The target is the energy transducer TonB from Acinetobacter.

Target sequence: MLKNLIIFTLFFSLIGCATTKNEIFLDRILGLKTKSILYNGKEYNYIDKGGISFNPWLQLPTIKYDHTLLGNKSSSLIALILIDTEGKVEKVEIVKSSGFTEIDNATIEQVVNTAKSKVWTIKGKPIRFATYQKFVFYPF

Starting binder sequence: MEIILYKFKIKKPDEESIKEAVKEVLKEEGRNPDDYVISKMVVFKSDGIKEYDFPVFKKEKDGSEDWALQAYAFQIGENELLVGLKPQ

However plausible they look, all the structures and binding effects here are computed predictions, not measurements.

What happens when the binder takes Ser46 to Asp, Pro55 to Phe and Phe57 to Tyr? Ser46 hydrogen-bonds to the target's Arg28 and Thr34 and rests against its Lys35. Pro55 touches target Tyr132, and Phe57 lies on target Ile78 and Lys96. The modelled interface deteriorates sharply, leaving no reliable pose. A new charge or the added bulk could be responsible, but the edits cannot be separated.

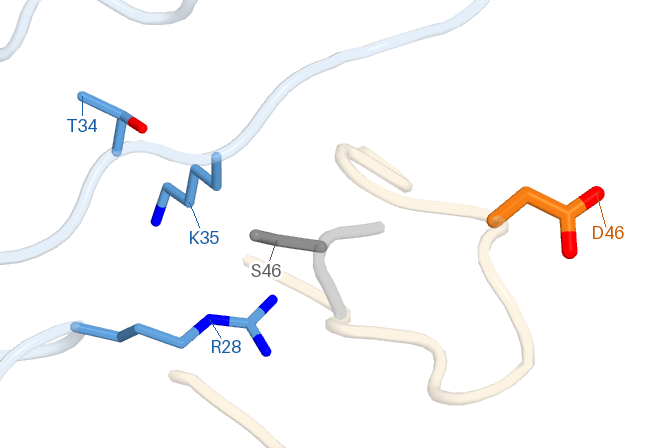
Ser46 to Asp, overlaid on the earlier pose by target Arg28, Thr34 and Lys35, with the old side chain gray, the new one orange and target residues blue. In every panel, a dashed line is a polar contact in that particular model; the text goes by what most predictions agree on, which may be fewer bonds.

How about Ser39 to Ala, Phe44 to Tyr and Phe74 to Ile? Loop residue Ser39 grazes target Val95 and Lys96. On the binder's strands, Phe44 nestles among target Lys35, Ser36, Ile37 and Tyr46, while Phe74 meets target Phe25, Arg28 and Ile29. This design ranks far lower and cannot be placed with confidence. Both rings sit in largely greasy surroundings, so adding a hydroxyl to one or shrinking the other may spoil the fit.

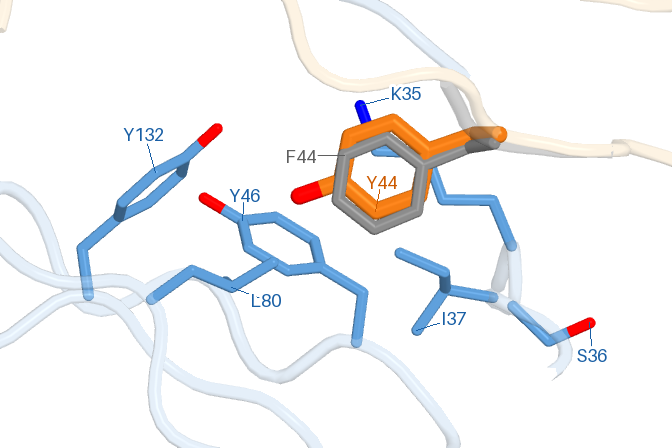
Phe44 to Tyr, overlaid on the earlier pose among target Lys35, Ser36, Ile37, Tyr46, Leu80 and Tyr132.

What do Lys45 to Arg, Ser46 to Asn and Phe57 to Leu do? Lys45 pairs its backbone with target Ser36, Ser46 bonds to target Arg28 and Thr34, and Phe57 covers target Ile78 and Lys96. The modelled interface improves greatly, and this design becomes the incumbent.

Arg45 keeps the backbone pairing, Asn46 retains only the Lys35 contact, and Leu57 has the same partners as before. As the binder shifts, its Pro55 reaches target Ile78 and Val95 and its Trp67 reaches target Lys134, though Glu51 loses a salt bridge to target Arg28. The smaller leucine may let the sheet settle closer, but no edit can claim the gain alone.

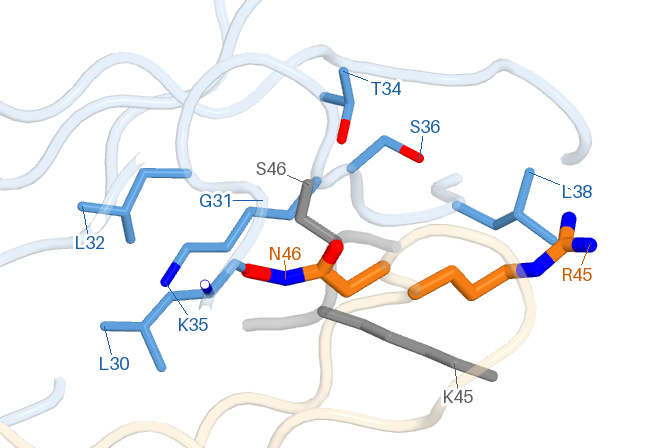
Ser46 to Asn and Lys45 to Arg, beside target Leu32, Thr34, Lys35 and Ser36.

Where do Met1 to Tyr, Ser39 to Phe and Lys40 to Ile lead? Met1 has no lasting contact, and Ser39 now leans on target Val95. Lys40 forms a salt bridge with target Glu93 and a backbone hydrogen bond with Val95. The combination is predicted to be very harmful, and no dependable pose emerges. Isoleucine cannot pair with a glutamate's charge, which makes the Lys40 edit a reasonable suspect.

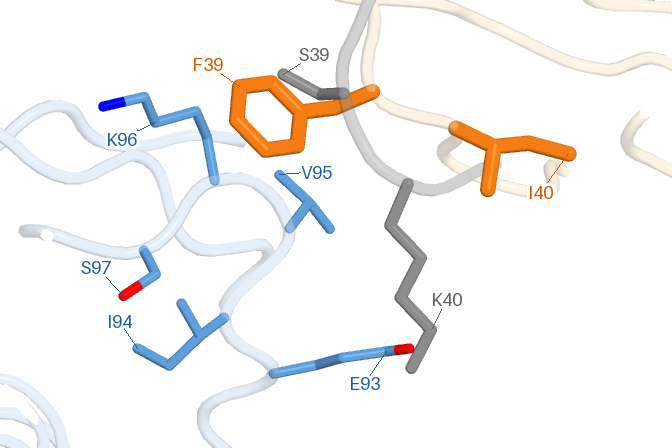
Ser39 to Phe and Lys40 to Ile, overlaid on the earlier pose along target Glu93 to Ser97.

What comes of Tyr6 to Trp with Phe44 to His? Tyr6 makes no steady contact, whereas Phe44's pocket on the target now includes Leu80 as well. The design ranks far below the incumbent, with its position unresolved. Histidine is smaller and more polar than phenylalanine and probably suits that pocket poorly, although Trp6 could also disturb the binder's fold.

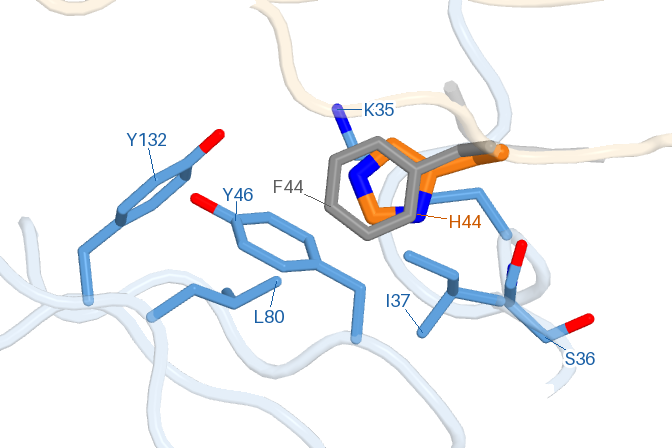
Phe44 to His, overlaid on the earlier pose near target Ile37, Tyr46 and Leu80.

What about Ile3 to Val, Gln70 to Ile and Lys86 to Tyr? Ile3 has no regular partner, Gln70 skims target Tyr132, and Lys86 forms a salt bridge with target Asp48. The modelled interface deteriorates. Val3 brushes target Leu5 and Ile6, Ile70 presses on Tyr132, and Tyr86 hydrogen-bonds to target Lys49. These contacts may not repay the lost salt bridge and Pro55's departure from target Val95.

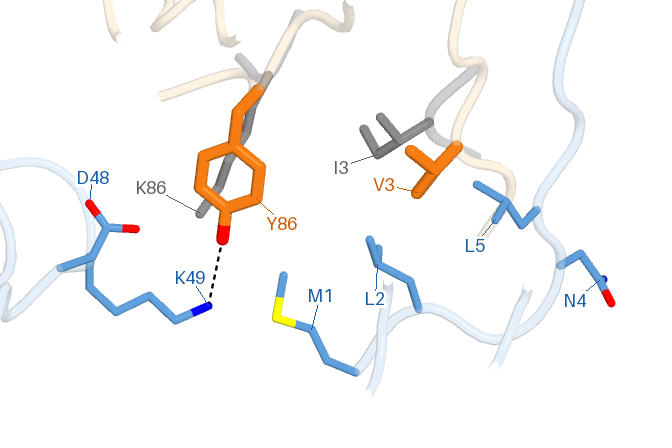
Ile3 to Val and Lys86 to Tyr, with the old binder laid on the new pose, near target Leu5, Asp48 and Lys49.

How does the binder respond to Lys7 to Val, Val42 to Tyr and Phe74 to Ile? In the incumbent, only Val42 has steady contacts, with target Leu80 and Tyr132. The design ranks much lower, and its pose is uncertain. Tyrosine may be too large for the space beside Phe44. Ile74 also appeared in an earlier steep drop, so it too remains under suspicion.

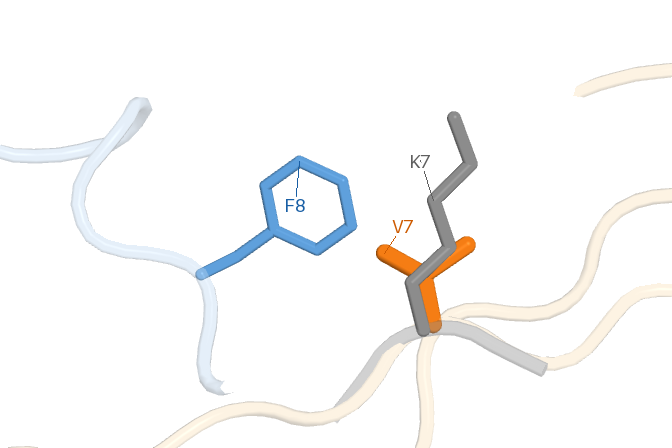
Lys7 to Val, overlaid on the earlier pose near target Phe8.

What follows from Phe44 to Ala and Leu57 to Phe? Phe44 fills the pocket around target Ile37, Tyr46 and Leu80, and Leu57 rests on target Ile78 and Lys96. The pair is predicted to be severely harmful, with no trustworthy placement. The starting design docked with Phe57, so the hollow left by alanine is the likelier reason the pose is lost.

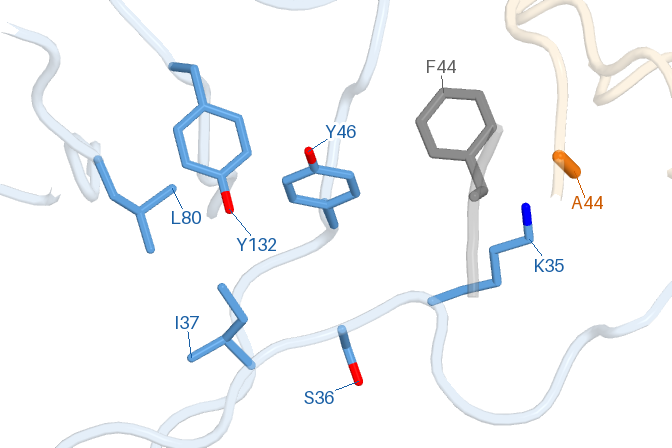
Phe44 to Ala, among target Lys35, Ser36, Ile37, Tyr46, Leu80 and Tyr132.

What is the effect of Ile3 to Met and Ser39 to Tyr? Ile3 holds no steady contact, and Ser39 sits against target Val95. This design ranks higher and takes over as the incumbent.

Met3 lightly touches target Ile24 and Leu26, while Tyr39 lies on target Lys96, whose long hydrocarbon stem suits an aromatic ring. In the shifted pose, binder Ile4 meets target Glu23 and binder Phe74 meets target Leu26 and Leu32, although Val42 loses its contacts and Pro55 leaves target Ile78. The gain may come from the new ring, from closer packing on the target's helix, or both.

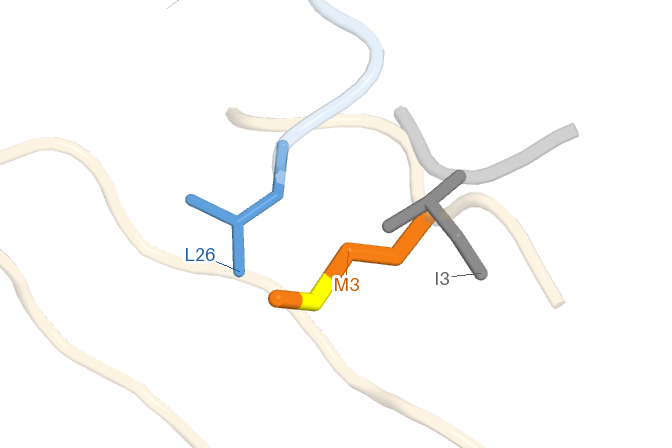
Ile3 to Met, with the old binder laid on the new pose, beside target Leu26.

What do Ile10 to Leu, Lys11 to Glu and Glu29 to Gln bring? The first two lie in a binder loop and the third in a helix, all without steady target contacts. The set is predicted to be harmless, ranking about level with the incumbent, which stays. The new residues also remain clear of the target, which probably explains why even a charge reversal matters so little.

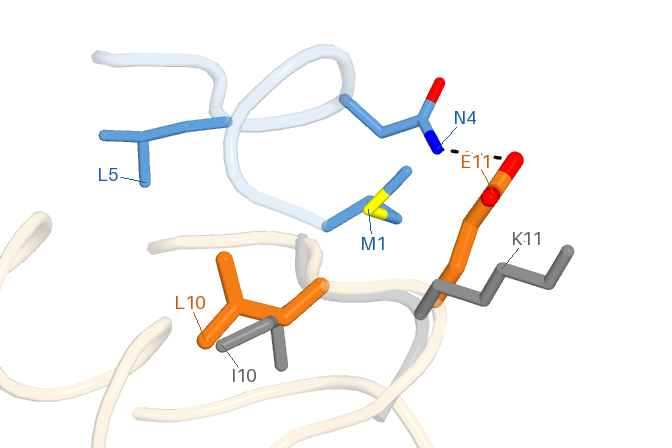
Lys11 to Glu and Ile10 to Leu, with the old binder laid on the new pose, alongside target Met1, Asn4 and Leu5.

How do Tyr39 to Arg, Phe44 to Tyr and Lys86 to Leu play out? Tyr39 lies on target Lys96, Phe44 occupies its usual pocket, and Lys86 no longer has a steady partner. The modelled interface deteriorates badly, and the binder finds no convincing position. Arg39 would bring positive charge next to a lysine, and Tyr44 again offers a hydroxyl to a site that seems to prefer a plain ring.

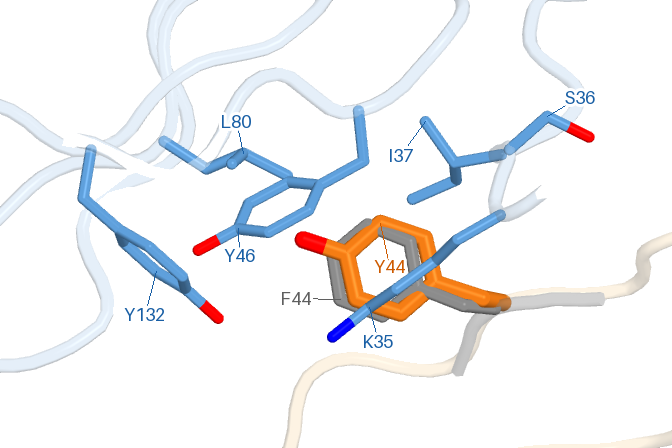
Phe44 to Tyr, overlaid on the earlier pose near target Ile37, Tyr46 and Leu80.

And Phe44 to Glu together with Phe74 to Arg? Phe44 sits by target Ile37, Tyr46 and Leu80, and Phe74 by target Leu26 and Leu32. The design falls far lower in the ranking, with no credible pose. Both edits put a charge against hydrophobic surface, where giving up its surrounding water is likely to be costly.

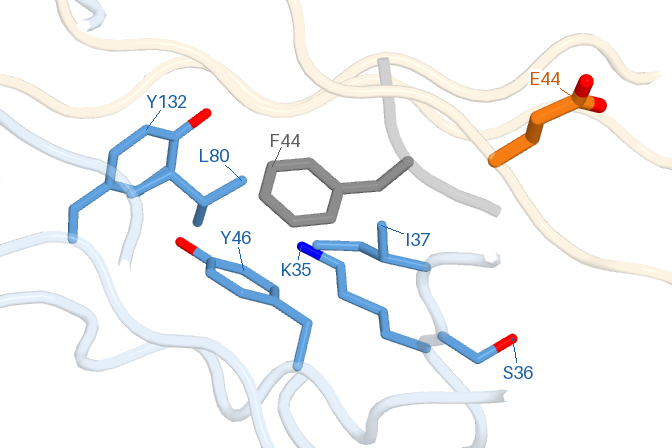
Phe44 to Glu, among target Lys35, Ser36, Ile37, Tyr46, Leu80 and Tyr132.

What changes with Lys7 to Arg, Glu65 to Asp and Leu82 to Asp? All make glancing contacts: Lys7 with target Leu5 and Ala18, Glu65 with target Lys96, and Leu82 with target Leu30. The edits are predicted to be harmful. Arg7 brushes the target's N-terminus, Asp65 rests on Lys96, and Asp82 hydrogen-bonds to target Asn4. Meanwhile binder Ile4 and Phe74 lose their contacts with target Glu23 and Leu26, suggesting that a charge at 82 may loosen the packing on this helix.

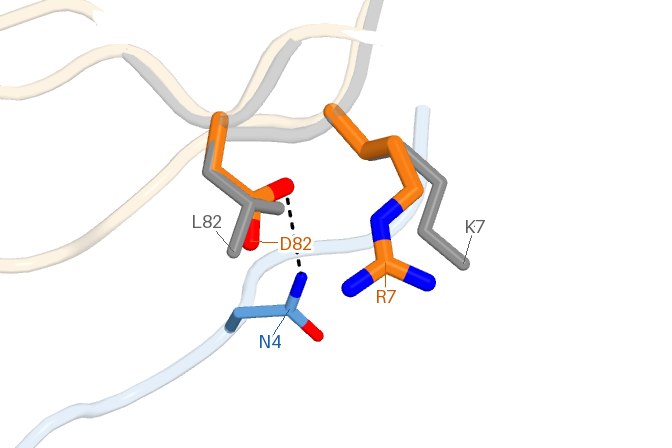
Lys7 to Arg and Leu82 to Asp, with the old binder laid on the new pose, near target Asn4.

What results from Glu29 to Asp, Asp47 to Ile and Glu51 to Lys? Glu29 is away from the interface. Asp47, in a loop, touches target Leu32 and hydrogen-bonds to target Lys33 and Thr34, while Glu51 forms a salt bridge with target Lys35. The modelled interface deteriorates steeply, leaving the pose in doubt. Isoleucine's side chain cannot hydrogen-bond, and Lys51 would face a like charge, so either could explain the drop.

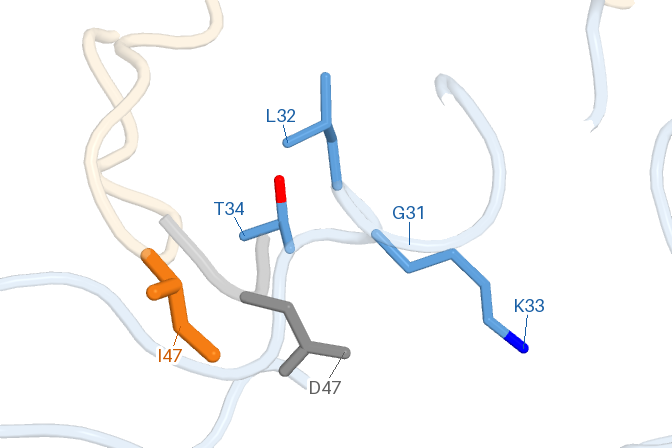
Asp47 to Ile, beside target Gly31, Leu32, Lys33 and Thr34.

How do Met1 to Leu, Asp47 to Pro and Asp53 to Val compare? Met1 grazes target Asp27, Asp47 grips the target's Lys33 and Thr34, and Asp53 forms another salt bridge with target Lys35. This design ranks far lower. Leu1 makes only light contact, Pro47 hardly reaches Thr34, and Val53 moves onto target Tyr132. Proline has neither a backbone NH nor a polar side chain, and some extra packing elsewhere apparently cannot replace the lost hydrogen bonds and salt bridge.

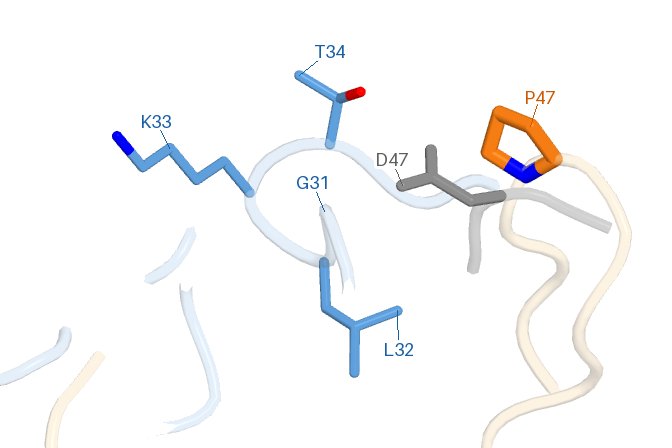
Asp47 to Pro, beside target Gly31, Leu32, Lys33 and Thr34.

What about Glu2 to Leu, Asn46 to Trp and Asp47 to Thr? Glu2 lies on target Phe25, Asn46 touches target Leu32 and Lys35, and Asp47 bonds to the target loop between those last two. The design ranks below the incumbent. Leu2 stays on Phe25 and Trp46 spreads from Leu32 to Lys35, but Thr47 has no lasting contact. The broad ring seems not to make up for the aspartate's hydrogen bonds.

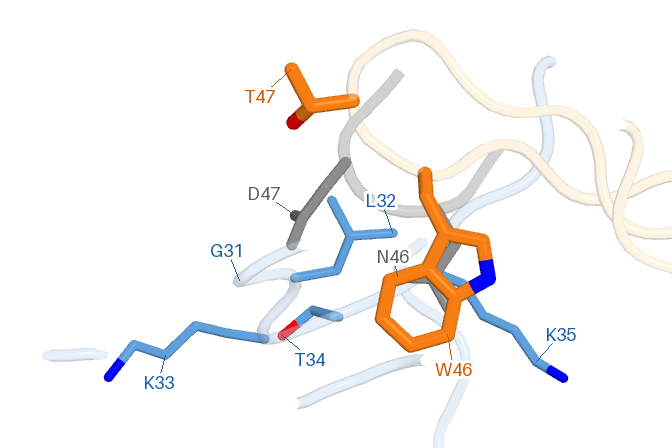
Asn46 to Trp and Asp47 to Thr, along target Gly31 to Lys35.

What happens with Arg45 to Lys, Phe74 to Tyr and Leu82 to Phe? Arg45 pairs its backbone with target Ser36, Phe74 contacts target Leu26 and Leu32, and Leu82 just reaches target Leu30. The edits are predicted to be helpful, giving a new incumbent.

Lys45 keeps the backbone bond, and Tyr74 and Phe82 both settle on Leu30. The shift also gives binder Glu2 a salt bridge to target Arg28, brings Met3 onto target Asp27, and moves Ile4 from target Glu23 to Ile24. Aromatic rings closing around a leucine are a plausible source of the gain, though neither was tested alone.

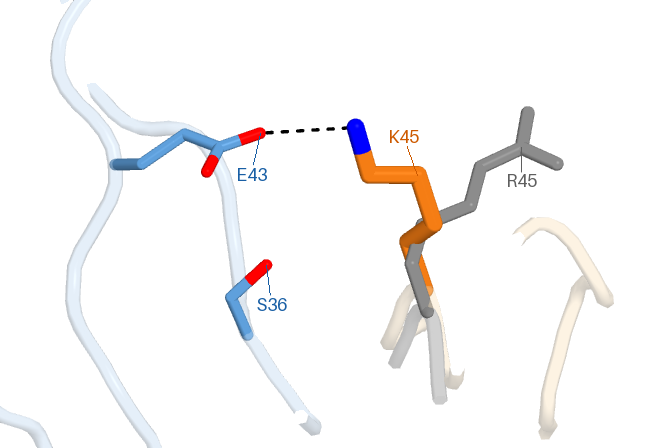
Arg45 to Lys, near target Ser36 and Glu43.

This design is the best overall, ranking far above the start with a confidently predicted interface. It carries Ile3 to Met, Ser39 to Tyr, Ser46 to Asn, Phe57 to Leu, Phe74 to Tyr and Leu82 to Phe.

Final binder sequence: MEMILYKFKIKKPDEESIKEAVKEVLKEEGRNPDDYVIYKMVVFKNDGIKEYDFPVLKKEKDGSEDWALQAYAYQIGENELFVGLKPQ

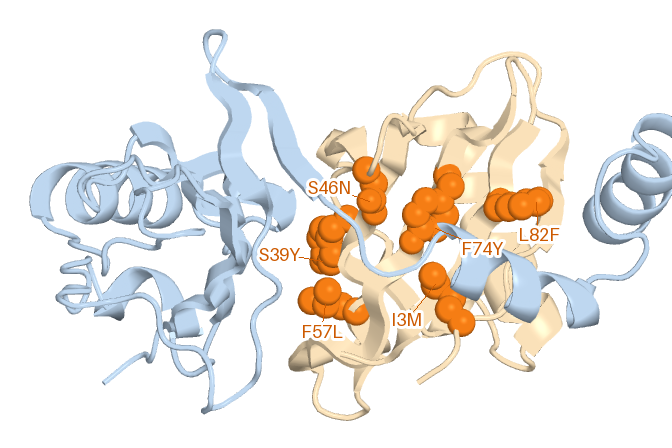
The whole final complex, with the target pale blue, the binder pale orange and side chains that differ from the start as orange spheres.

So what does this target want? With the caution that edits always came in groups, the predictions favor phenylalanine at binder position 44, set among target Ile37, Tyr46 and Leu80. Every design with Tyr, His, Ala or Glu there ranks far lower. Around it they favor a polar framework: Asp47 bonding to target Thr34, Glu51 and Asp53 facing target Lys35, and Lys40 facing target Glu93. Position 45 pairs with target Ser36 through its backbone and accepts Lys or Arg, while neutral Asn serves at 46.

Elsewhere the predictions favor hydrophobic packing: Tyr39 and Leu57 on target Lys96, Pro55 on target Val95, Trp67 on target Ile78 and Tyr132, Met3 along the target's helix, and Tyr74 and Phe82 on its Leu30. They argue against putting charge at 44, 74 or 82, replacing Asp47, or giving up the salt bridges to target Lys35 and Glu93.